The target is an RNA polymerase sigma-70 subunit, or possibly one domain of it. Its binding site is largely helical, with exposed isoleucines among lysines and arginines, and also takes in an acidic tail ending in leucine.

Target sequence: MTEKTKDFTKTKKYKSIRQDLLDQLERNGTCGEHYTDLVHDYMDLWVEKKLLSEDIRVRGVTVTYNNGGGQSGVKKNDSIQEKIRVSQQMLNILNALGIKPAQEADDDDEL

Starting minibinder, 65 residues: SEEELIREAAEARAAILAAMQALVDPDSTPEERELYREWKERIRELLRAGDWEGLREFAQEVAPQ

The two are predicted to dock like this:
Amino acid sequence: MTEKTKDFTKTKKYKSIRQDLLDQLERNGTCGEHYTDLVHDYMDLWVEKKLLSEDIRVRGVTVTYNNGGGQSGVKKNDSIQEKIRVSQQMLNILNALGIKPAQEADDDDEL
Amino acid sequence: SEEELIREAAEARAAILAAMQALVDPDSTPEERELYREWKERIRELLRAGDWEGLREFAQEVAPQ
């Protein structure tokens, strides 16, 4: 019996993001197999980020290996760090594509 | 030097903010959004205290190895 796992590559969001990237490349006049490969890599990372988010939903942001409630036995879920890394890679790809990422810098004045 | 420390603290702040963006994407869990708020408040406290070394340490804690 197959679990009904959402195939992220068939979602409207996946297709919309992919098409938006391709549209921006065409608008910027950047074409070629190299750029198509980068879009593919970005979409693969987007799917990976979805899977990491699912792991975080299931296990939470911290992993308790002693269950004592003490913080000395608690460690951040490794998927948080991987999600951060994947997110950075996705931004790096956008930069390589010549697409300026919409960075949210809210509260910078207070930070 | 103090100038170098302040520059490193600014870089640390930028690194923490970049990491924080992963915590508030549309797929982020409520727990991740709460962690975002905790990290934001921690940055605010460090900045108000002028704790540049604390900012560097925070960035080391949350950045990938």

Every structure and outcome here reflects a computed view of the interface, and none is a laboratory measurement. Each mutant is made from, and compared with, the reference, meaning the best design so far. All substitutions are in the binder.

Q: Does p.Ala19Lys strengthen binding to the target?

A: No, predicted binding gets far weaker. In the starting design, Ala19 in the binder's first helix rests against target Ile84. With lysine there, no reliable binding arrangement emerges. A long, charged chain probably fits poorly where a methyl group meets a hydrophobic surface.

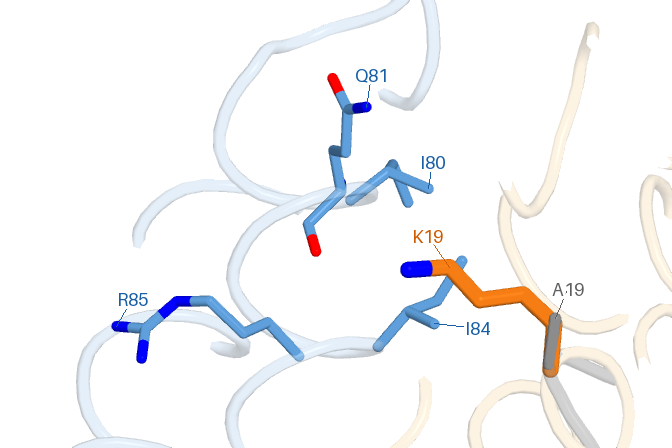
p.Ala19Lys overlaid on the reference pose, with the old side chain gray, the new one orange, and target Ile80, Gln81, Ile84 and Arg85 blue. Dashes in these pictures mark polar contacts in a single prediction; a bond that most other predictions lack is treated as absent in the text.

Q: Is the p.Tyr36Phe mutant at least as good as the reference?

A: No, it is predicted to fall short. Tyr36, in the binder's second helix, hydrogen-bonds to target Asp106. Phenylalanine keeps the ring without the hydroxyl, and the mutant's placement becomes uncertain, suggesting that the hydroxyl helps hold the acidic tail.

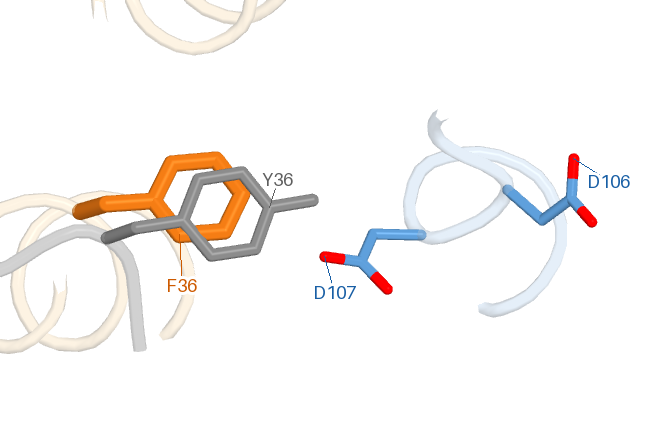
p.Tyr36Phe with target Asp106 and Asp107.

Q: With p.Glu31Gln, is binding tightened or loosened?

A: Tightened, by the look of the prediction, and this mutant becomes the reference. Binder residue 31, in the second helix, lies against target Val61 both before and after. The contacts do not explain the gain, though a neutral amide may suit a hydrophobic neighbor better than a charge does.

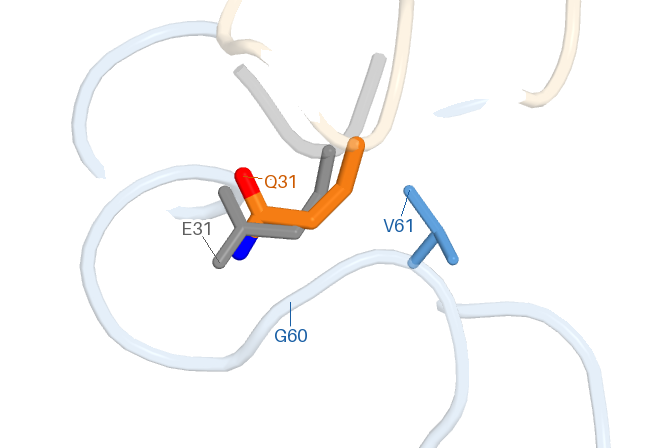
p.Glu31Gln with target Gly60 and Val61.

Q: Does p.Ile43Leu make the binder hold the target more strongly?

A: No, predicted binding stays about the same, so the reference stands. Ile43 in the binder's second helix only grazes target Leu111, whereas leucine settles against it. Hydrogen bonds also appear from binder Tyr36 to target Asp106 and from the backbone of binder Glu61 to target Lys76. Added contacts need not add up to a better design.

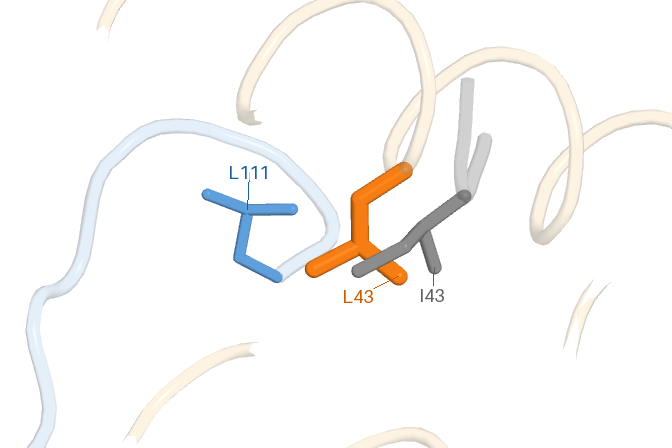
p.Ile43Leu with target Leu111.

Q: The reference sets the bar. Does p.Asp25Glu clear it?

A: No, its predicted binding falls far short. Asp25, in the loop between the binder's first two helices, forms salt bridges with target Lys49 and Lys83. Glutamate keeps only the Lys49 bridge, and binder Ser28 also loses its hydrogen bond to Lys83. Since the charge is unchanged, the extra methylene probably spoils the geometry.

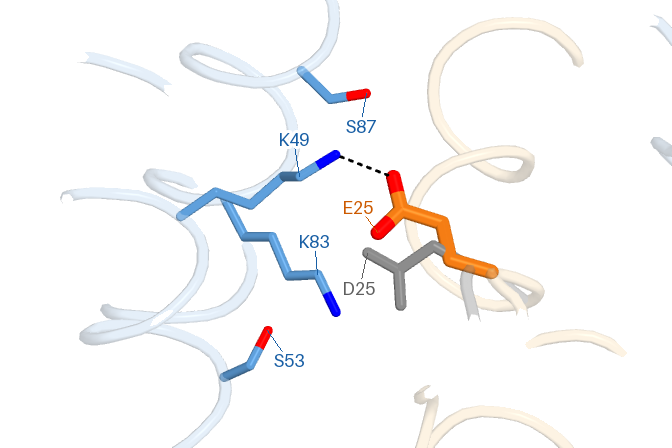
p.Asp25Glu with target Lys49, Ser53, Lys83 and Ser87.

Q: Does p.Arg13Leu tighten or loosen binding?

A: It loosens it, according to the prediction. Arg13 in the binder's first helix leans on target Leu111, while leucine finds no lasting contact. Arginine's reach, or its positive charge near the acidic tail, may matter more here than hydrophobicity.

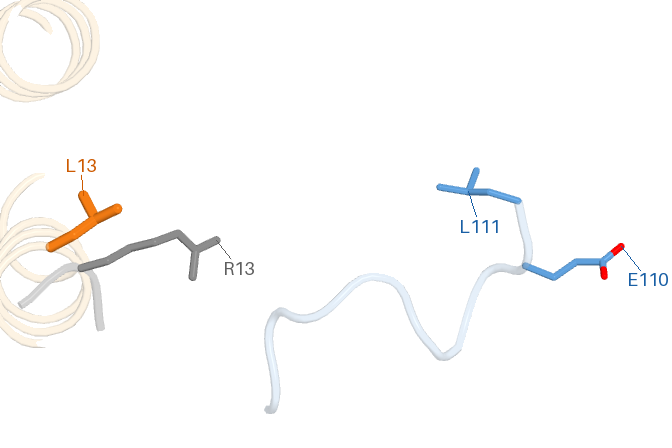
p.Arg13Leu with target Glu110 and Leu111.

Q: Is binding strengthened by p.Ala22Glu?

A: No, it is predicted to be much weaker. Ala22, late in the binder's first helix, nestles against target Lys83 and Ile84 and hydrogen-bonds to Lys83 through its backbone. The mutant cannot be placed with confidence. Although a lysine is nearby, the space is probably too tight for glutamate.

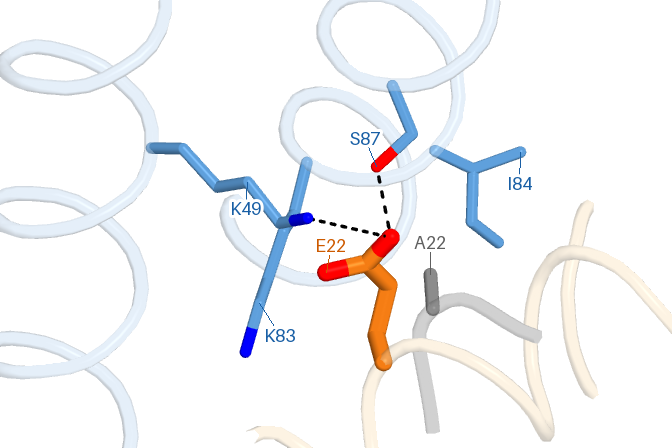
p.Ala22Glu with target Lys49, Lys83, Ile84 and Ser87.

Q: Does the p.Leu23Gln mutant at least match the reference?

A: No, it falls well short in the prediction. Leu23 in the binder's first helix makes a hydrophobic contact with target Ile80. Glutamine leaves the complex without a dependable arrangement, plausibly because a polar amide is costly to bury against isoleucine.

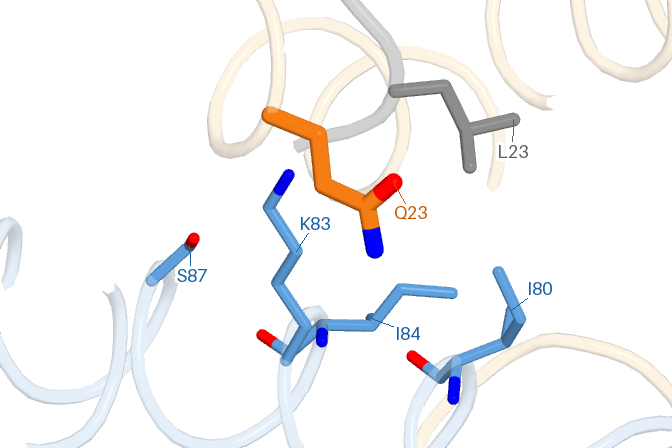
p.Leu23Gln overlaid on the reference pose, with target Ile80, Lys83, Ile84 and Ser87.

Q: With p.Arg13Asp, is binding tighter or looser?

A: Much looser, as modelled. Binder Arg13 touches target Leu111 in the reference, but the aspartate mutant has no well-defined position on the target. Like leucine, aspartate gives up length and positive charge. It may also repel the acidic tail, which would account for the larger loss.

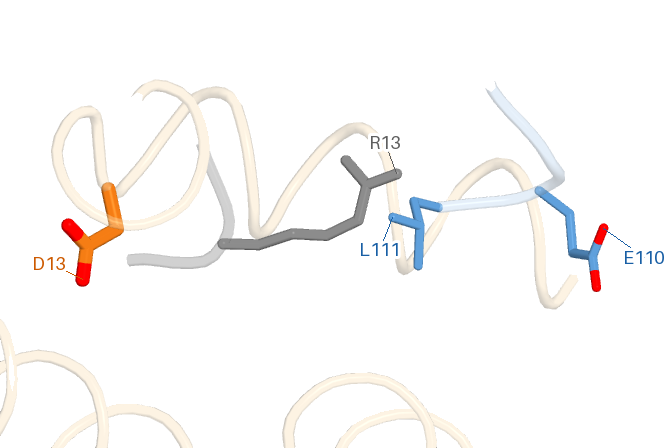
p.Arg13Asp overlaid on the reference pose, with target Glu110 and Leu111.

Q: Does p.Ala22Tyr/p.Ser28Asp/p.Gln31Glu strengthen binding?

A: No, computed binding gets far weaker. In the reference, binder Ala22 fits against target Lys83 and Ile84, binder Ser28 in the loop hydrogen-bonds to Lys83, and binder Gln31 meets target Val61. The mutant yields no trustworthy arrangement. Tyrosine may crowd the interface, and glutamate reverses an earlier gain, but their effects cannot be separated from that of the new aspartate.

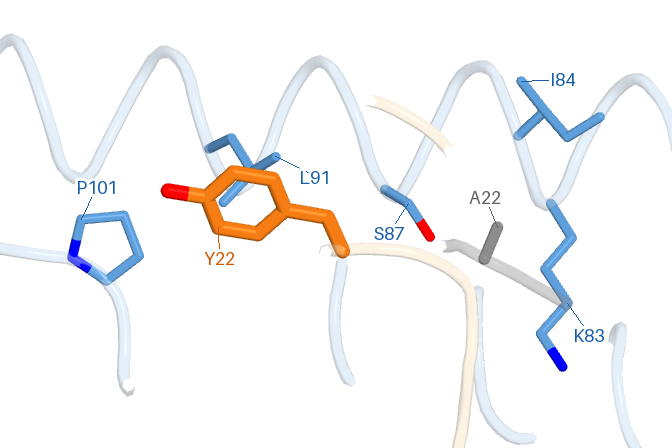
p.Ala22Tyr overlaid on the reference pose, with target Lys83, Ile84, Ser87 and Leu91.

Q: Does the p.Asp27Asn mutant measure up to the reference?

A: No, it is expected to bind less well. Asp27 in the binder's loop forms a salt bridge with target Lys50 and a backbone hydrogen bond to target Arg57. Asparagine still touches Lys50 and hydrogen-bonds to it, but the bridge and the Arg57 bond disappear, and binder Leu23 leaves target Ile80. The negative charge appears useful here.

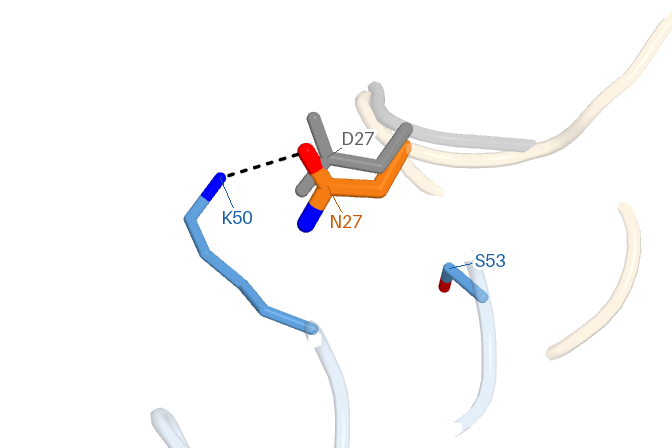
p.Asp27Asn with target Lys50 and Ser53.

Q: With p.Arg13Leu/p.Asp25Tyr/p.Gln31Trp, is binding tightened or loosened?

A: Greatly loosened, going by the prediction. In the reference, binder Arg13 meets target Leu111, binder Asp25 bridges target Lys49 and Lys83, and binder Gln31 touches target Val61. Where the mutant sits is unclear. The leucine is already unfavorable alone, and removing the loop's acid probably adds to the damage, while tryptophan's own effect is unknown.

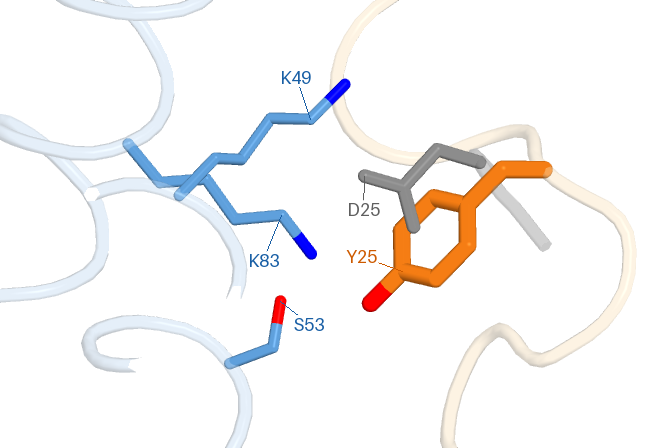
p.Asp25Tyr overlaid on the reference pose, with target Lys49, Ser53 and Lys83.

Q: Does p.Leu23Ile strengthen the binder's hold?

A: No, modelled binding gets weaker. Binder Leu23 rests on target Ile80, whereas isoleucine only brushes Ile80 and Ile84. Target Lys83 also loses its hydrogen bonds with the binder's Ala22 backbone and Ser28. Hydrophobicity alone seems insufficient, as branching closer to the backbone probably alters the fit.

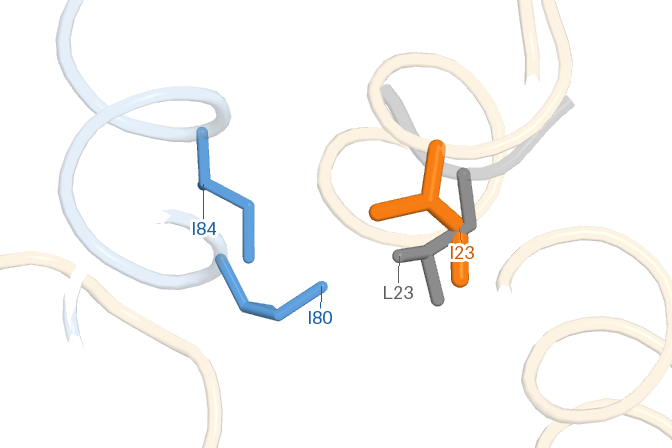
p.Leu23Ile with target Ile80 and Ile84.

Q: Does p.Thr29Pro/p.Glu57Arg/p.Ala63Val clear the bar set by the reference?

A: Yes, it is predicted to surpass it, and all three substitutions are carried forward. In the binder's loop, Pro29 lies against target Ile56 and Arg57, as threonine does. Binder residue 57, in the third helix, has no stable target contact in either form, and Val63 near the binder's end loses alanine's faint touch on target Gln81.

Elsewhere, binder Gln31 trades target Val61 for a hydrogen bond to the backbone of target Arg57. Binder Glu32 settles against target Lys83, and binder Leu35 takes over from Leu23 on target Ile80. Proline may stiffen the loop helpfully, but no single substitution can be credited.

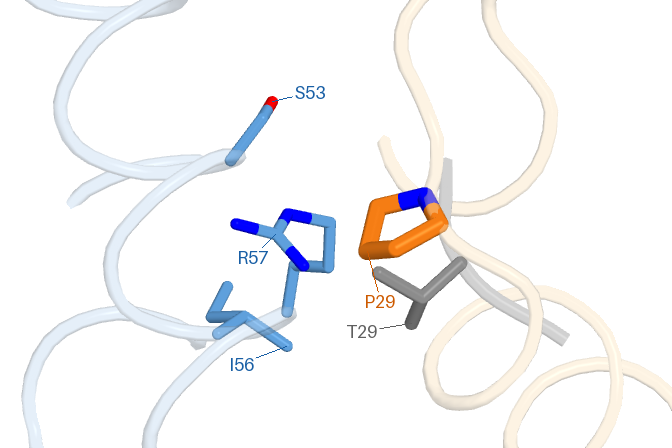
p.Thr29Pro with target Ser53, Ile56 and Arg57.

Q: Is binding tightened or loosened by p.Leu17Lys?

A: Tightened, as computed, and this mutant becomes the reference. Leu17 in the binder's first helix sits against target Leu111, which lysine only skims. The backbone hydrogen bond of binder Ala22 moves from target Lys83 to Ser87, while binder Leu23 gains a backbone bond to Lys83 and contact with target Ile84. Binder Ser28 and Pro29 lose their links to target Lys83 and Ile56, respectively. Attraction to the acidic tail may help, though Lys17 shows no salt bridge.

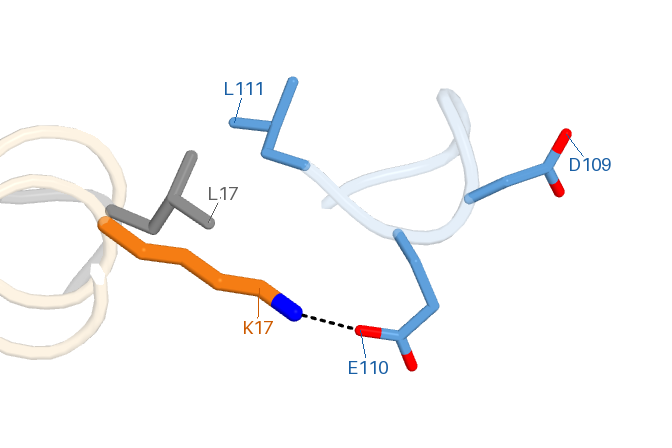
p.Leu17Lys with target Asp109, Glu110 and Leu111.

Q: Does p.Leu23Gln strengthen binding when made in this reference?

A: No, predicted binding again gets far weaker. Glutamine touches target Lys83 and Ile84 but lacks leucine's backbone hydrogen bond to Lys83. Binder Ala22 leaves Ile84, and binder Asp25 loses its bridges to target Lys49 and Lys83. A new bond from the Ala22 backbone to Lys49 and renewed contact between binder Pro29 and target Ile56 do not compensate. Leucine probably helps seat this whole region.

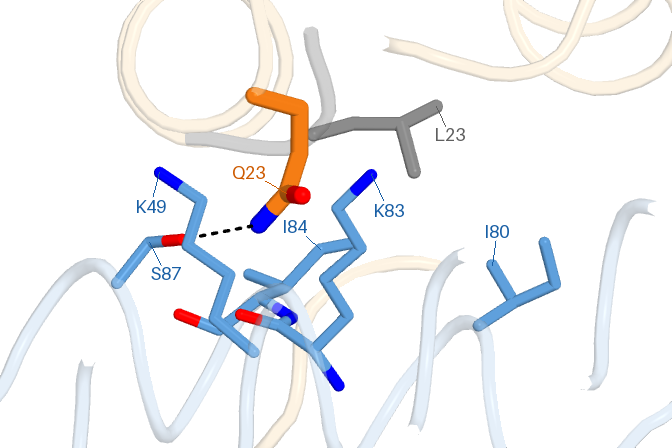
p.Leu23Gln with target Lys49, Ile80, Lys83 and Ile84.

Q: Is the p.Glu32Gln mutant at least the reference's equal?

A: No, it is predicted to fall far short. Glu32 in the binder's second helix forms a salt bridge with target Lys83, hydrogen-bonds to target Ser53 and lies against target Ile56. Glutamine keeps Ile56, loses Ser53 and offers Lys83 only a hydrogen bond. The binder's loop gains contacts, but its Ala22 and Leu23 lose their backbone bonds, and Leu23 leaves target Ile84. The charge probably positions Lys83 for its other partners.

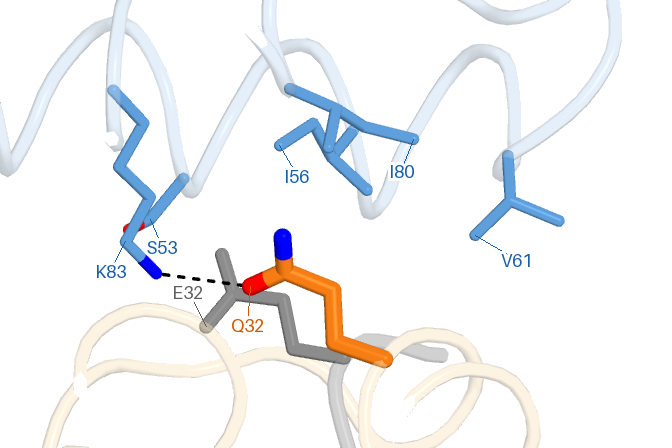
p.Glu32Gln with target Ser53, Ile56, Ile80 and Lys83.

The best design overall is p.Leu17Lys/p.Thr29Pro/p.Glu31Gln/p.Glu57Arg/p.Ala63Val. It is predicted to bind far better than the starting design, and its interface is modelled with confidence.

Final sequence: SEEELIREAAEARAAIKAAMQALVDPDSPPQERELYREWKERIRELLRAGDWEGLRRFAQEVVPQ

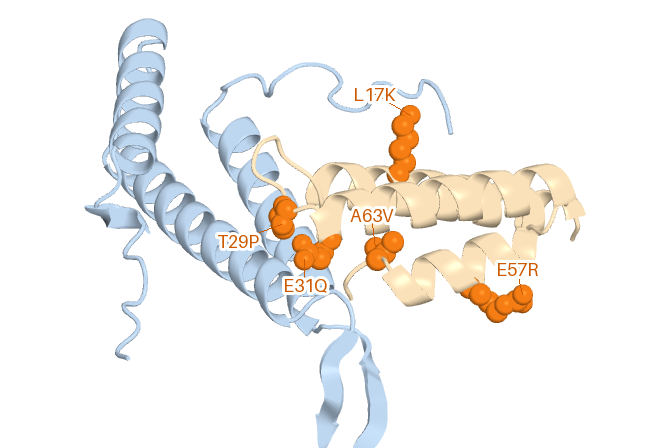
The whole final complex, with the target pale blue, the binder pale orange, and side chains that differ from the start as orange spheres.

The predictions favor a binder that meets the target's lysines with well-placed acids: Asp25 for target Lys49 and Lys83, Asp27 for target Lys50, and Glu32 for target Lys83. Around target Ile84, they favor small side chains at binder positions 19 and 22 and leucine at 23. Binder Leu35 and Trp39 cover target Ile80, though neither is tested by substitution.

Toward the acidic tail, the preferred binder residues are arginine at 13 and lysine at 17, with either isoleucine or leucine at 43. Tyrosine beats phenylalanine at 36, although its hydrogen bond is absent from the final interface. Glutamine is favored over glutamate at 31, while Pro29, Arg57 and Val63 in the binder are supported only as a group.

The predictions argue against large or charged side chains at binder positions 19 and 22, glutamine or isoleucine at 23, and leucine or especially aspartate at 13. They also disfavor seemingly mild changes to the acids, whether lengthening Asp25 or neutralizing Asp27 or Glu32.